Reworking a nanobody against an archaeal HigB family toxin

The target was a HigB family toxin of a type II toxin-antitoxin system, from an archaeon; the sequence may be one domain of it. The binder was a nanobody of 125 residues. Every structure and outcome described here was computed: changes in binding are model predictions, and none was tested at the bench. Residues are numbered sequentially along each chain, so the nanobody numbers do not follow an antibody scheme.

Target sequence: MEYSLEFDEGWDHYFKKLDKSMKGRVWKKILQLKGNIPSRHLKKGLDFYVSEIGQYRLCYKIDGKKMAKTIYFVGTHKEYEKWLGI

Starting nanobody: QVQLQESGGGLVQAGGSLRLSCAASGRTSGIAIMGWFRQAPGKEREFVAAILSIQNYIKYVDSVKGRFTISRDNSKNTVYLEMNSLKPEDTAVYYCGASKKKTTELDREEVYEYWGQGTQVTVSS

Here is the predicted structure of the unmutated complex.
């Protein structure tokens, strides 16, 4: 049983900024999300899960009813903090 | 509204090659997926190949891997299917499909929001 993967309207903006090597690493991590892997939920007040790819953070939501994960953001740790507003 | 126009179909002998094209026109902004399905007489339409353009993520049905190659020219909103080593079993009407949905579920027919009228491919033995 696999999760379907969907991408937020704004996703392309963040993905396009990555260099070629990082695009490959990020995409490999994204495809792993189709499986039932351990996922770290962001604490209190934030409704996202996060995966780490070196200095980069990949943020997504999980809809267990639909068996779907929606990818919203990828960026450096600094960009991630700015995206979250912290 | 998006309109899809297939071309390149025809009659070819087994072992031959064809190149299908599908051009999108109209309100093409936001098209994320383009792909190909086919329907042989008396059978249900089946997935052949598709591409999720921004990530360059490509999926093929197993029976065409190594023989067919899908590519997309984003500047022309056009997808191509290079079909080599054709077999009589590849005989079908080939339909172009497109979607503005951003998903990896490229082989699900319900993902596709727009369809062309189809082009006939006939492979004689």
């Amino acid at each position: 049983m696999e999760y379907s993967l969907e991408f937020d309207e704004g996703w392309d903006h963040y993905f396009k900024k990555l260099d070629k090597s990082m695009k490959g690493r990020v995409w490999k991590k994204i495809l792993q999300l189709k499986g039932n892997i351990p996922s770290r939920h962001l604490k209190k007040g934030l409704d996202f899960y996060v995966s780490e790819i070196g200095q980069y953070r990949l943020c997504y939501k999980i809809d267990g009813k639909k068996m779907a994960k929606t990818i919203y953001f990828v960026g450096t740790h600094k960009e991630y903090e700015k995206w979250l507003g912290i | 509204q998006v309109q899809l126009q297939e071309s390149g179909g025809g009659l070819v002998q087994a072992g031959g090659s064809l190149r299908l094209s599908c051009a999108a026109s109209g309100r093409t902004s936001g098209i994320a997926i383009m792909g190909w399905f086919r329907q042989a007489p008396g059978k249900e339409r089946e997935f052949v190949a598709a591409i999720l353009s921004i990530q360059n993520y490509i999926k093929y049905v197993d029976s065409v891997k190594g023989r067919f190659t899908i590519s997309r020219d984003n500047s022309k909103n056009t997808v191509y299917l290079e079909m080599n080593s054709l077999k009589p079993e590849d005989t079908a009407v080939y339909y172009c499909g497109a979607s503005k949905k951003k998903t990896t579920e490229l082989d699900r027919e319900e993902v596709y929001e727009y369809w062309g009228q189809g082009t006939q491919v006939t492979v004689s033995s």

The starting design was modelled with its second and third CDR loops on a surface built from two helical stretches, a strand and the loops between them. In CDR2, I54 lay against target D12, Q55 against F15 and W27, and Y57 against W27 and L31. In CDR3, K102 and T104 each paired backbone to backbone with the target strand, at F7 and L5. The K102 side chain also formed a salt bridge with D12 and a hydrogen bond to the backbone of E9, while the T103 side chain bonded to the backbone of L5. T104 also contacted L5, F7 and W27, and E105 touched S4 and formed a salt bridge with K34. The site thus combined a greasy, aromatic patch with charged residues of both signs. This design was the first current lead.

The first variant carried T104I. In the lead, T104 paired with the backbone of L5 and rested against L5, F7 and W27. The replacement exchanged a small, partly polar side chain for a larger, wholly hydrophobic one. Computed binding was essentially unchanged, and the lead was kept. I104 preserved the old contacts and added one with K34, but the salt bridge between binder E105 and K34 disappeared. The added contact and the lost bridge may have roughly offset each other.

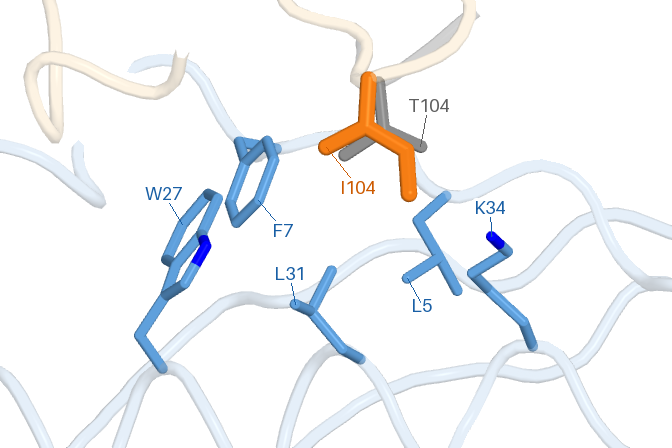
Close-up of T104I near target residues L5, F7, W27, L31 and K34, with the old side chain in gray, the new one in orange and the target in blue. Here and below, any dashes link polar atoms that lie close in one sampled model; the text goes by what most predictions agree on, which may be fewer bonds.

Next came L52S, in CDR2. L52 sat at the margin of the interface, making only slight contact with target F7 and W27. Serine is smaller and polar. The variant was computed to be strongly unfavorable, and the lead stayed in place. The model no longer gave a dependable placement for the nanobody, so there were no new contacts to read. A likely reason is the loss of leucine's hydrophobic bulk beside two aromatic residues, though such slight contacts hardly account for so large a drop.

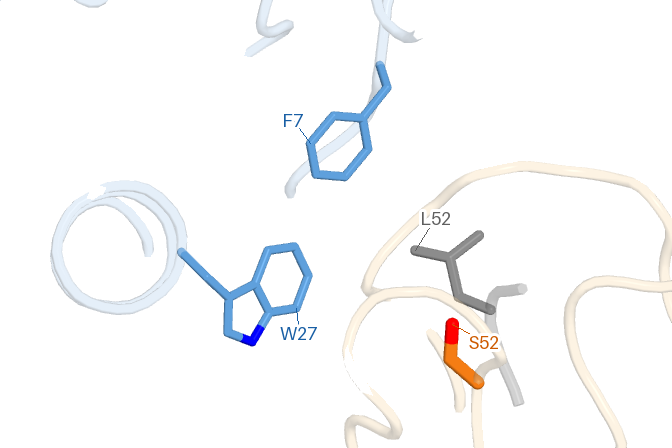
Close-up of L52S beside target residues F7 and W27.

The third variant, I54E, placed a negative charge where a hydrophobic side chain had rested against target D12. It was less likely to bind, by the model, and was not carried forward. E54 still lay against D12, but two neighboring contacts were lost: binder Q55 with F15, and binder T104 with F7. The probable reason is electrostatic: glutamate and aspartate are both normally negative, and like charges repel.

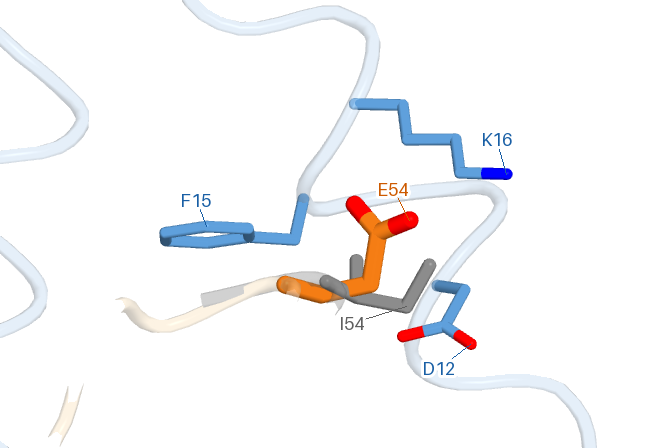
Close-up of I54E with target residues D12, F15 and K16.

Two replacements were then made together, I54F and K102Y. The first put an aromatic ring in place of the isoleucine at D12. The second removed a lysine that paired with the backbone of F7, touched F7, bonded to the backbone of E9 and formed the salt bridge with D12. Computed binding went down sharply, and the lead was retained. No reliable arrangement of the complex emerged. Tyrosine cannot supply lysine's positive charge to D12, which may have contributed, but this variant could not separate the two replacements.

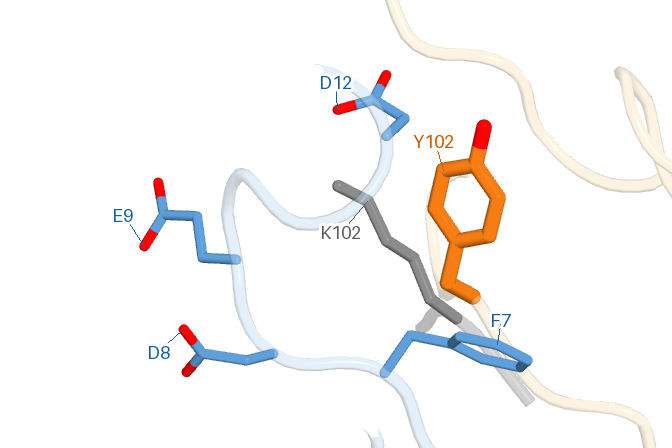
Close-up of K102Y, from the variant that also carried I54F, with target residues F7, D8, E9 and D12.

Q55N was a subtler change: asparagine has the same amide group as glutamine on a side chain one carbon shorter. Q55 had touched F15 and W27 of the target. Computed binding stayed about level, so the lead did not change. N55 kept both contacts, which suggests that the shorter side chain still reached far enough.

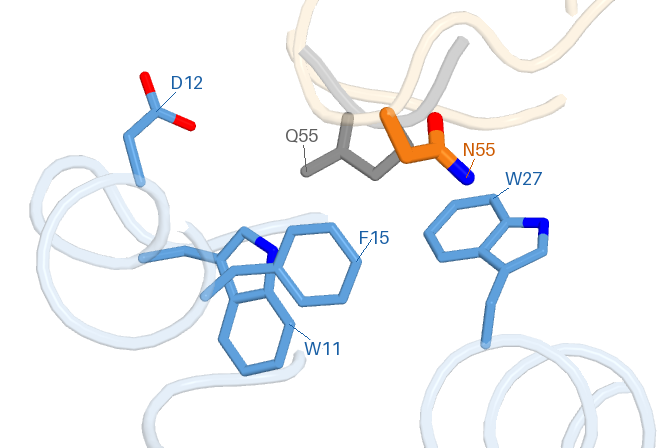
Close-up of Q55N with target residues W11, D12, F15 and W27.

The following variant paired Q55N with K102Y. Again the amide at F15 and W27 was shortened, and again the lysine serving F7, E9 and D12 gave way to tyrosine. The combination was computed to be highly unfavorable, and the lead stood. The predicted complex lost its definition. Because Q55N alone had made little difference, the comparison pointed to K102Y as the damaging change, at least beside N55. Loss of the positive charge facing D12 is the simplest explanation.

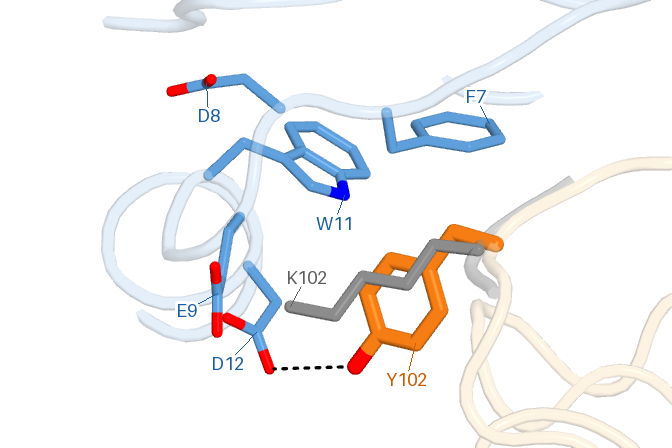
Close-up of K102Y, from the variant that also carried Q55N, with target residues F7, D8, E9, W11 and D12.

K102Y was next combined with E105D. E105 had touched S4 and formed a salt bridge with K34; aspartate keeps the negative charge on a shorter side chain. By the model, this variant was far less likely to bind, and it was set aside. Neither residue could be placed dependably against the target. The missing lysine charge may again have mattered, but the effect of E105D could not be judged from the pair.

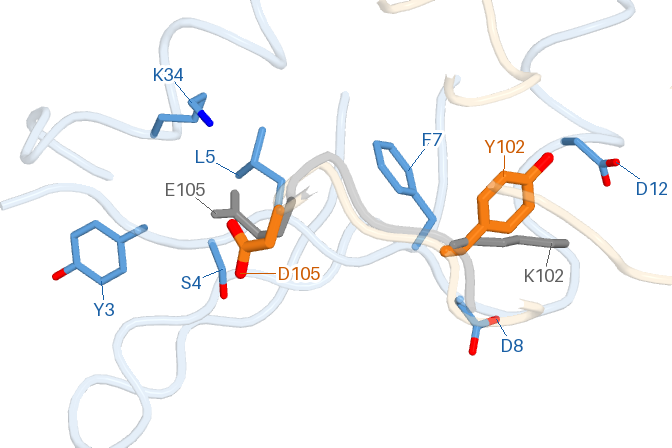
Close-up of K102Y and E105D with target residues Y3, S4, L5, F7, D8, D12 and K34.

Another double variant joined T103N to T104I. The T103 side chain had bonded to the backbone of L5, while T104 had paired with L5 and contacted L5, F7 and W27. Computed binding fell steeply, and the lead was unchanged. No trustworthy binding arrangement was found. Since T104I alone had been nearly neutral, T103N appeared to be the costly addition, at least beside I104. Asparagine can also form hydrogen bonds, but it is larger than threonine and may have fitted poorly in that position.

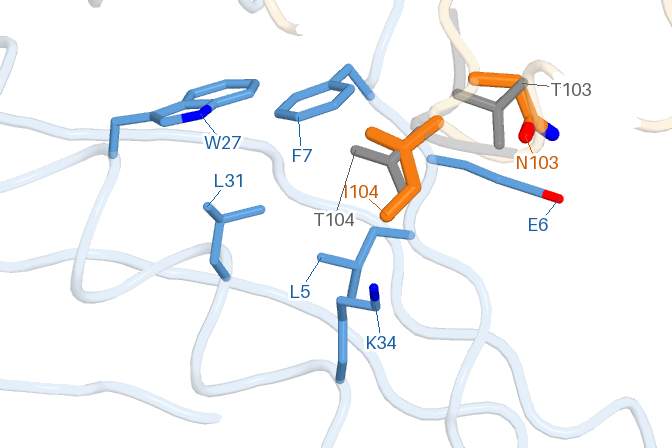
Close-up of T103N and T104I with target residues L5, E6, F7, W27, L31 and K34.

K102V and T104M were then introduced together. Valine replaced the lysine that reached F7, E9 and D12, and methionine replaced the threonine alongside L5, F7 and W27. The result was computed to be very unfavorable, leaving the lead as it was. The model offered no settled position for either new side chain. Valine has neither a charge for D12 nor a polar group for the backbone of E9, a plausible reason for the loss, although the share due to T104M remained unknown.

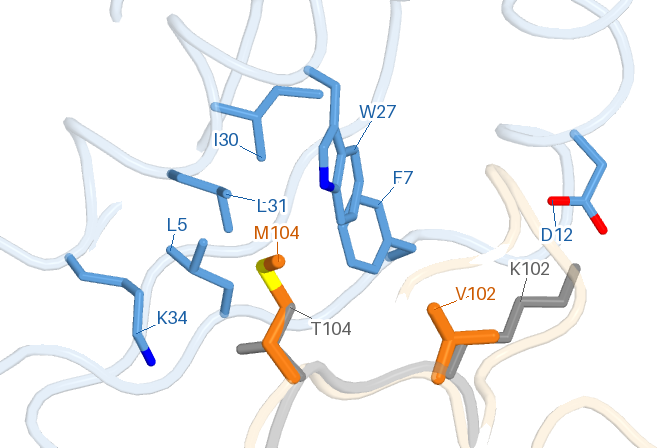
Close-up of K102V and T104M, with the variant laid onto the earlier design's pose, near target residues L5, F7, D12, W27, I30, L31 and K34.

L52 was revisited with L52V, a replacement that stayed hydrophobic but was smaller. The leucine's contacts with F7 and W27 were still only slight. Even so, computed binding dropped by a large margin, and the lead was held. As with serine at this position, the complex could not be modelled with assurance. Both replacements were smaller than leucine, so lost bulk is a possible common cause, but the slight contacts do not explain the severity.

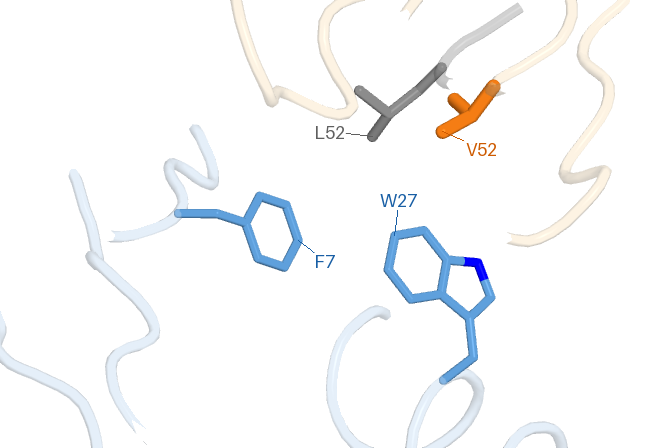
Close-up of L52V beside target residues F7 and W27.

I54F and Q55N were now brought together. Before the change, I54 lay against D12, and Q55 against F15 and W27. The variant was computed to be much more favorable than the lead and replaced it. F54 now contacted F7, W11, F15 and W27, N55 kept F15 and W27, and the unchanged L52 gained a clearer contact with W27. Because Q55N alone had been neutral, the gain depended on adding I54F, at least in the presence of N55. An aromatic side chain probably suited this cluster of target aromatics better than isoleucine did.

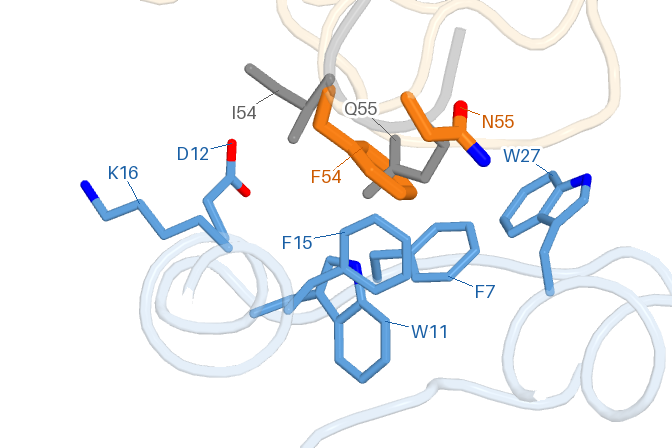
Close-up of I54F and Q55N with target residues F7, W11, D12, F15, K16 and W27.

With F54 and N55 in the current lead, I33P was tried in CDR1. I33 had no steady contact with the target. The variant was nevertheless much less likely to bind, by the model, and the lead was kept. It yielded no dependable complex. The contacts do not explain this result; proline restricts the backbone, so a disturbance within the nanobody itself is possible.

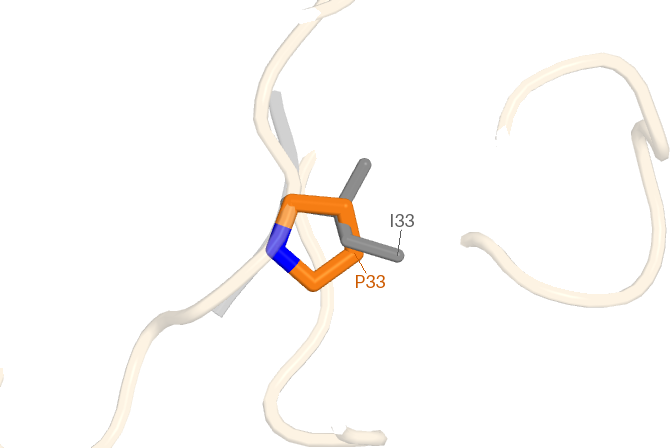
Close-up of I33P, where no target residue is close enough to be drawn.

Y57K followed, in CDR2. In the current lead, Y57 rested against W27. Lysine replaced its aromatic ring with a flexible, positively charged chain. Computed binding went down severely, and the variant was not adopted. The placement of the nanobody became uncertain. Loss of the aromatic partner for W27 is the likeliest reason.

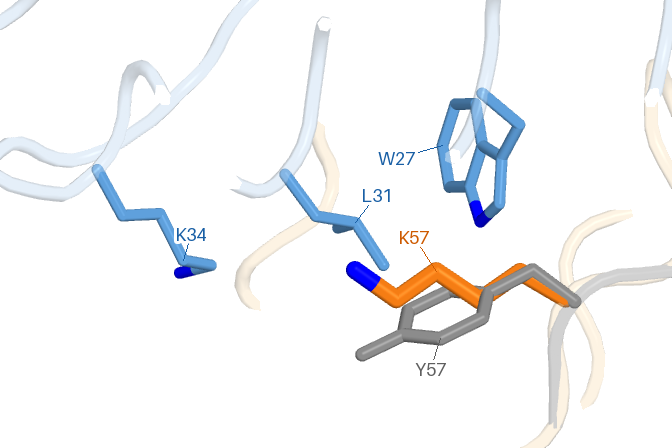
Close-up of Y57K, with the variant laid onto the earlier design's pose, near target residues W27, L31 and K34.

S29G was then combined with K102Y. S29, in CDR1, had no steady target contact, whereas K102 still paired with F7, bonded to the backbone of E9 and formed its salt bridge with D12. The pair was computed to be strongly unfavorable, and the lead remained. No credible arrangement was recovered. The loss of lysine's charge offers a reason, but S29G was not tested separately and its effect stayed open.

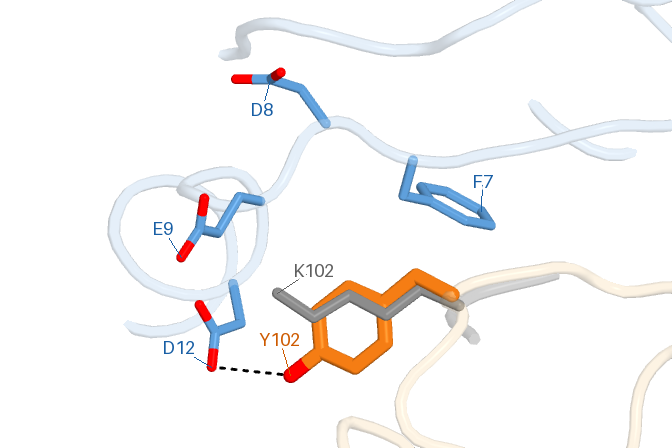
Close-up of K102Y, from the variant that also carried S29G, with target residues F7, D8, E9 and D12.

At position 57, tyrosine was next replaced by tryptophan. Y57W kept an aromatic side chain against W27 but made it larger. Computed binding went up plainly, and this variant became the current lead. W57 touched both W27 and L31. The broader hydrophobic surface probably helped it cover both residues.

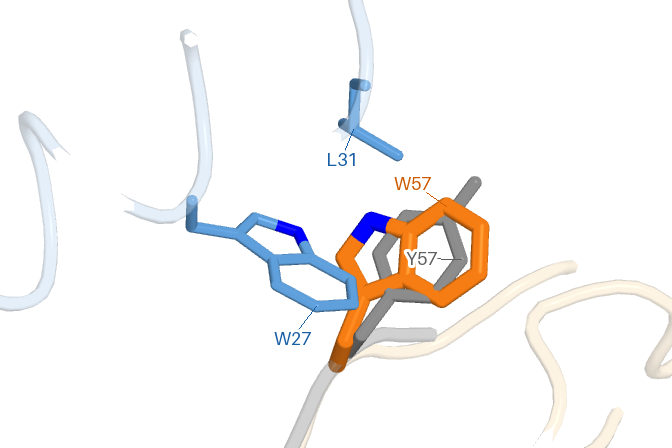
Close-up of Y57W with target residues W27 and L31.

E105W exchanged an acidic side chain for a large, uncharged aromatic one. E105 had touched S4 and formed a salt bridge with K34. The variant was computed to be far less favorable, and the W57 design stayed in the lead. W105 still touched S4, but the salt bridge was gone, as was a hydrogen bond between binder T104 and K34. Tryptophan cannot pair with lysine's charge, which may be part of the reason. It is unlikely to be all of it, since T104I had lost the same bridge at little predicted cost.

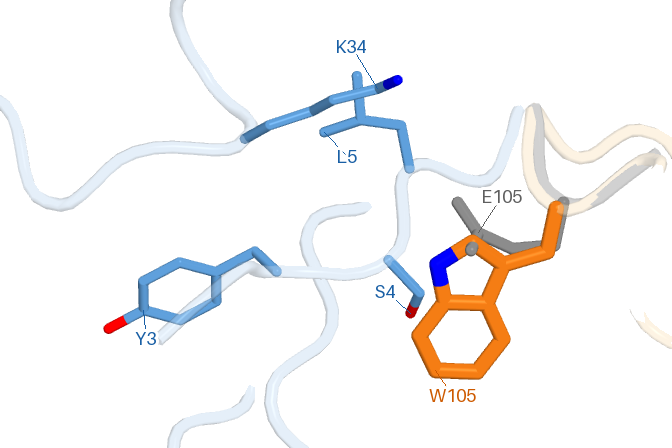
Close-up of E105W with target residues Y3, S4, L5 and K34.

Finally, T104P was combined with E105N. T104 had paired with the backbone of L5, contacted L5, F7 and W27, and bonded to K34; E105 had held S4 and K34. Computed binding collapsed, and the lead was not displaced. The model could not define the complex. Proline is poorly suited to backbone hydrogen bonding and asparagine carries no charge for K34, so either replacement could have done harm.

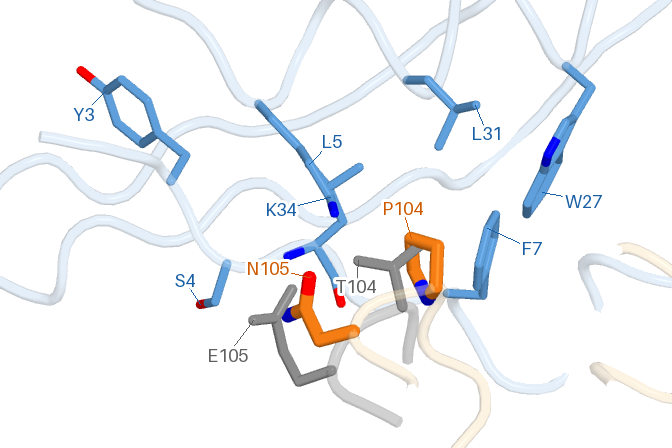
Close-up of T104P and E105N with target residues Y3, S4, L5, F7, W27, L31 and K34.

The best design overall therefore carried I54F, Q55N and Y57W, and was predicted to bind far better than the starting nanobody.

Final nanobody: QVQLQESGGGLVQAGGSLRLSCAASGRTSGIAIMGWFRQAPGKEREFVAAILSFNNWIKYVDSVKGRFTISRDNSKNTVYLEMNSLKPEDTAVYYCGASKKKTTELDREEVYEYWGQGTQVTVSS

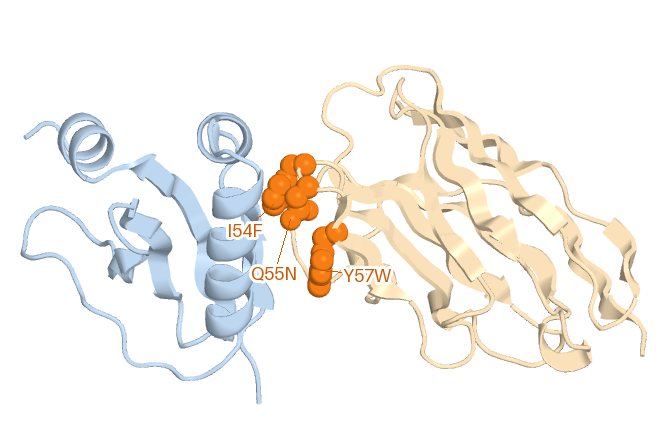
The whole final complex, with the target in pale blue, the binder in pale orange and the side chains that differ from the start shown as orange spheres.

For this target, the predictions favored a nanobody that covers the aromatic patch with CDR2 and holds the strand with CDR3. Position 54 wanted an aromatic side chain among F7, W11, F15 and W27, and a negative charge facing D12 was to be avoided. Position 57 also wanted an aromatic, with tryptophan favored over tyrosine and lysine a poor choice. Position 55 accepted either glutamine or asparagine. Leucine was best kept at 52, where both smaller replacements failed in the model.

In CDR3, the favored choice at 102 was lysine, whose positive charge met D12; every variant without it fared badly, though each also carried another replacement. Threonine at 103 looked worth keeping, on the evidence of one double variant. Position 104 tolerated isoleucine in the starting design, while methionine and proline were tried only in company. Glutamate was the safest choice at 105: tryptophan was clearly disfavored, and aspartate and asparagine were never tested alone. Finally, a residue without target contacts was not automatically free to change, as proline at 33 showed in the model.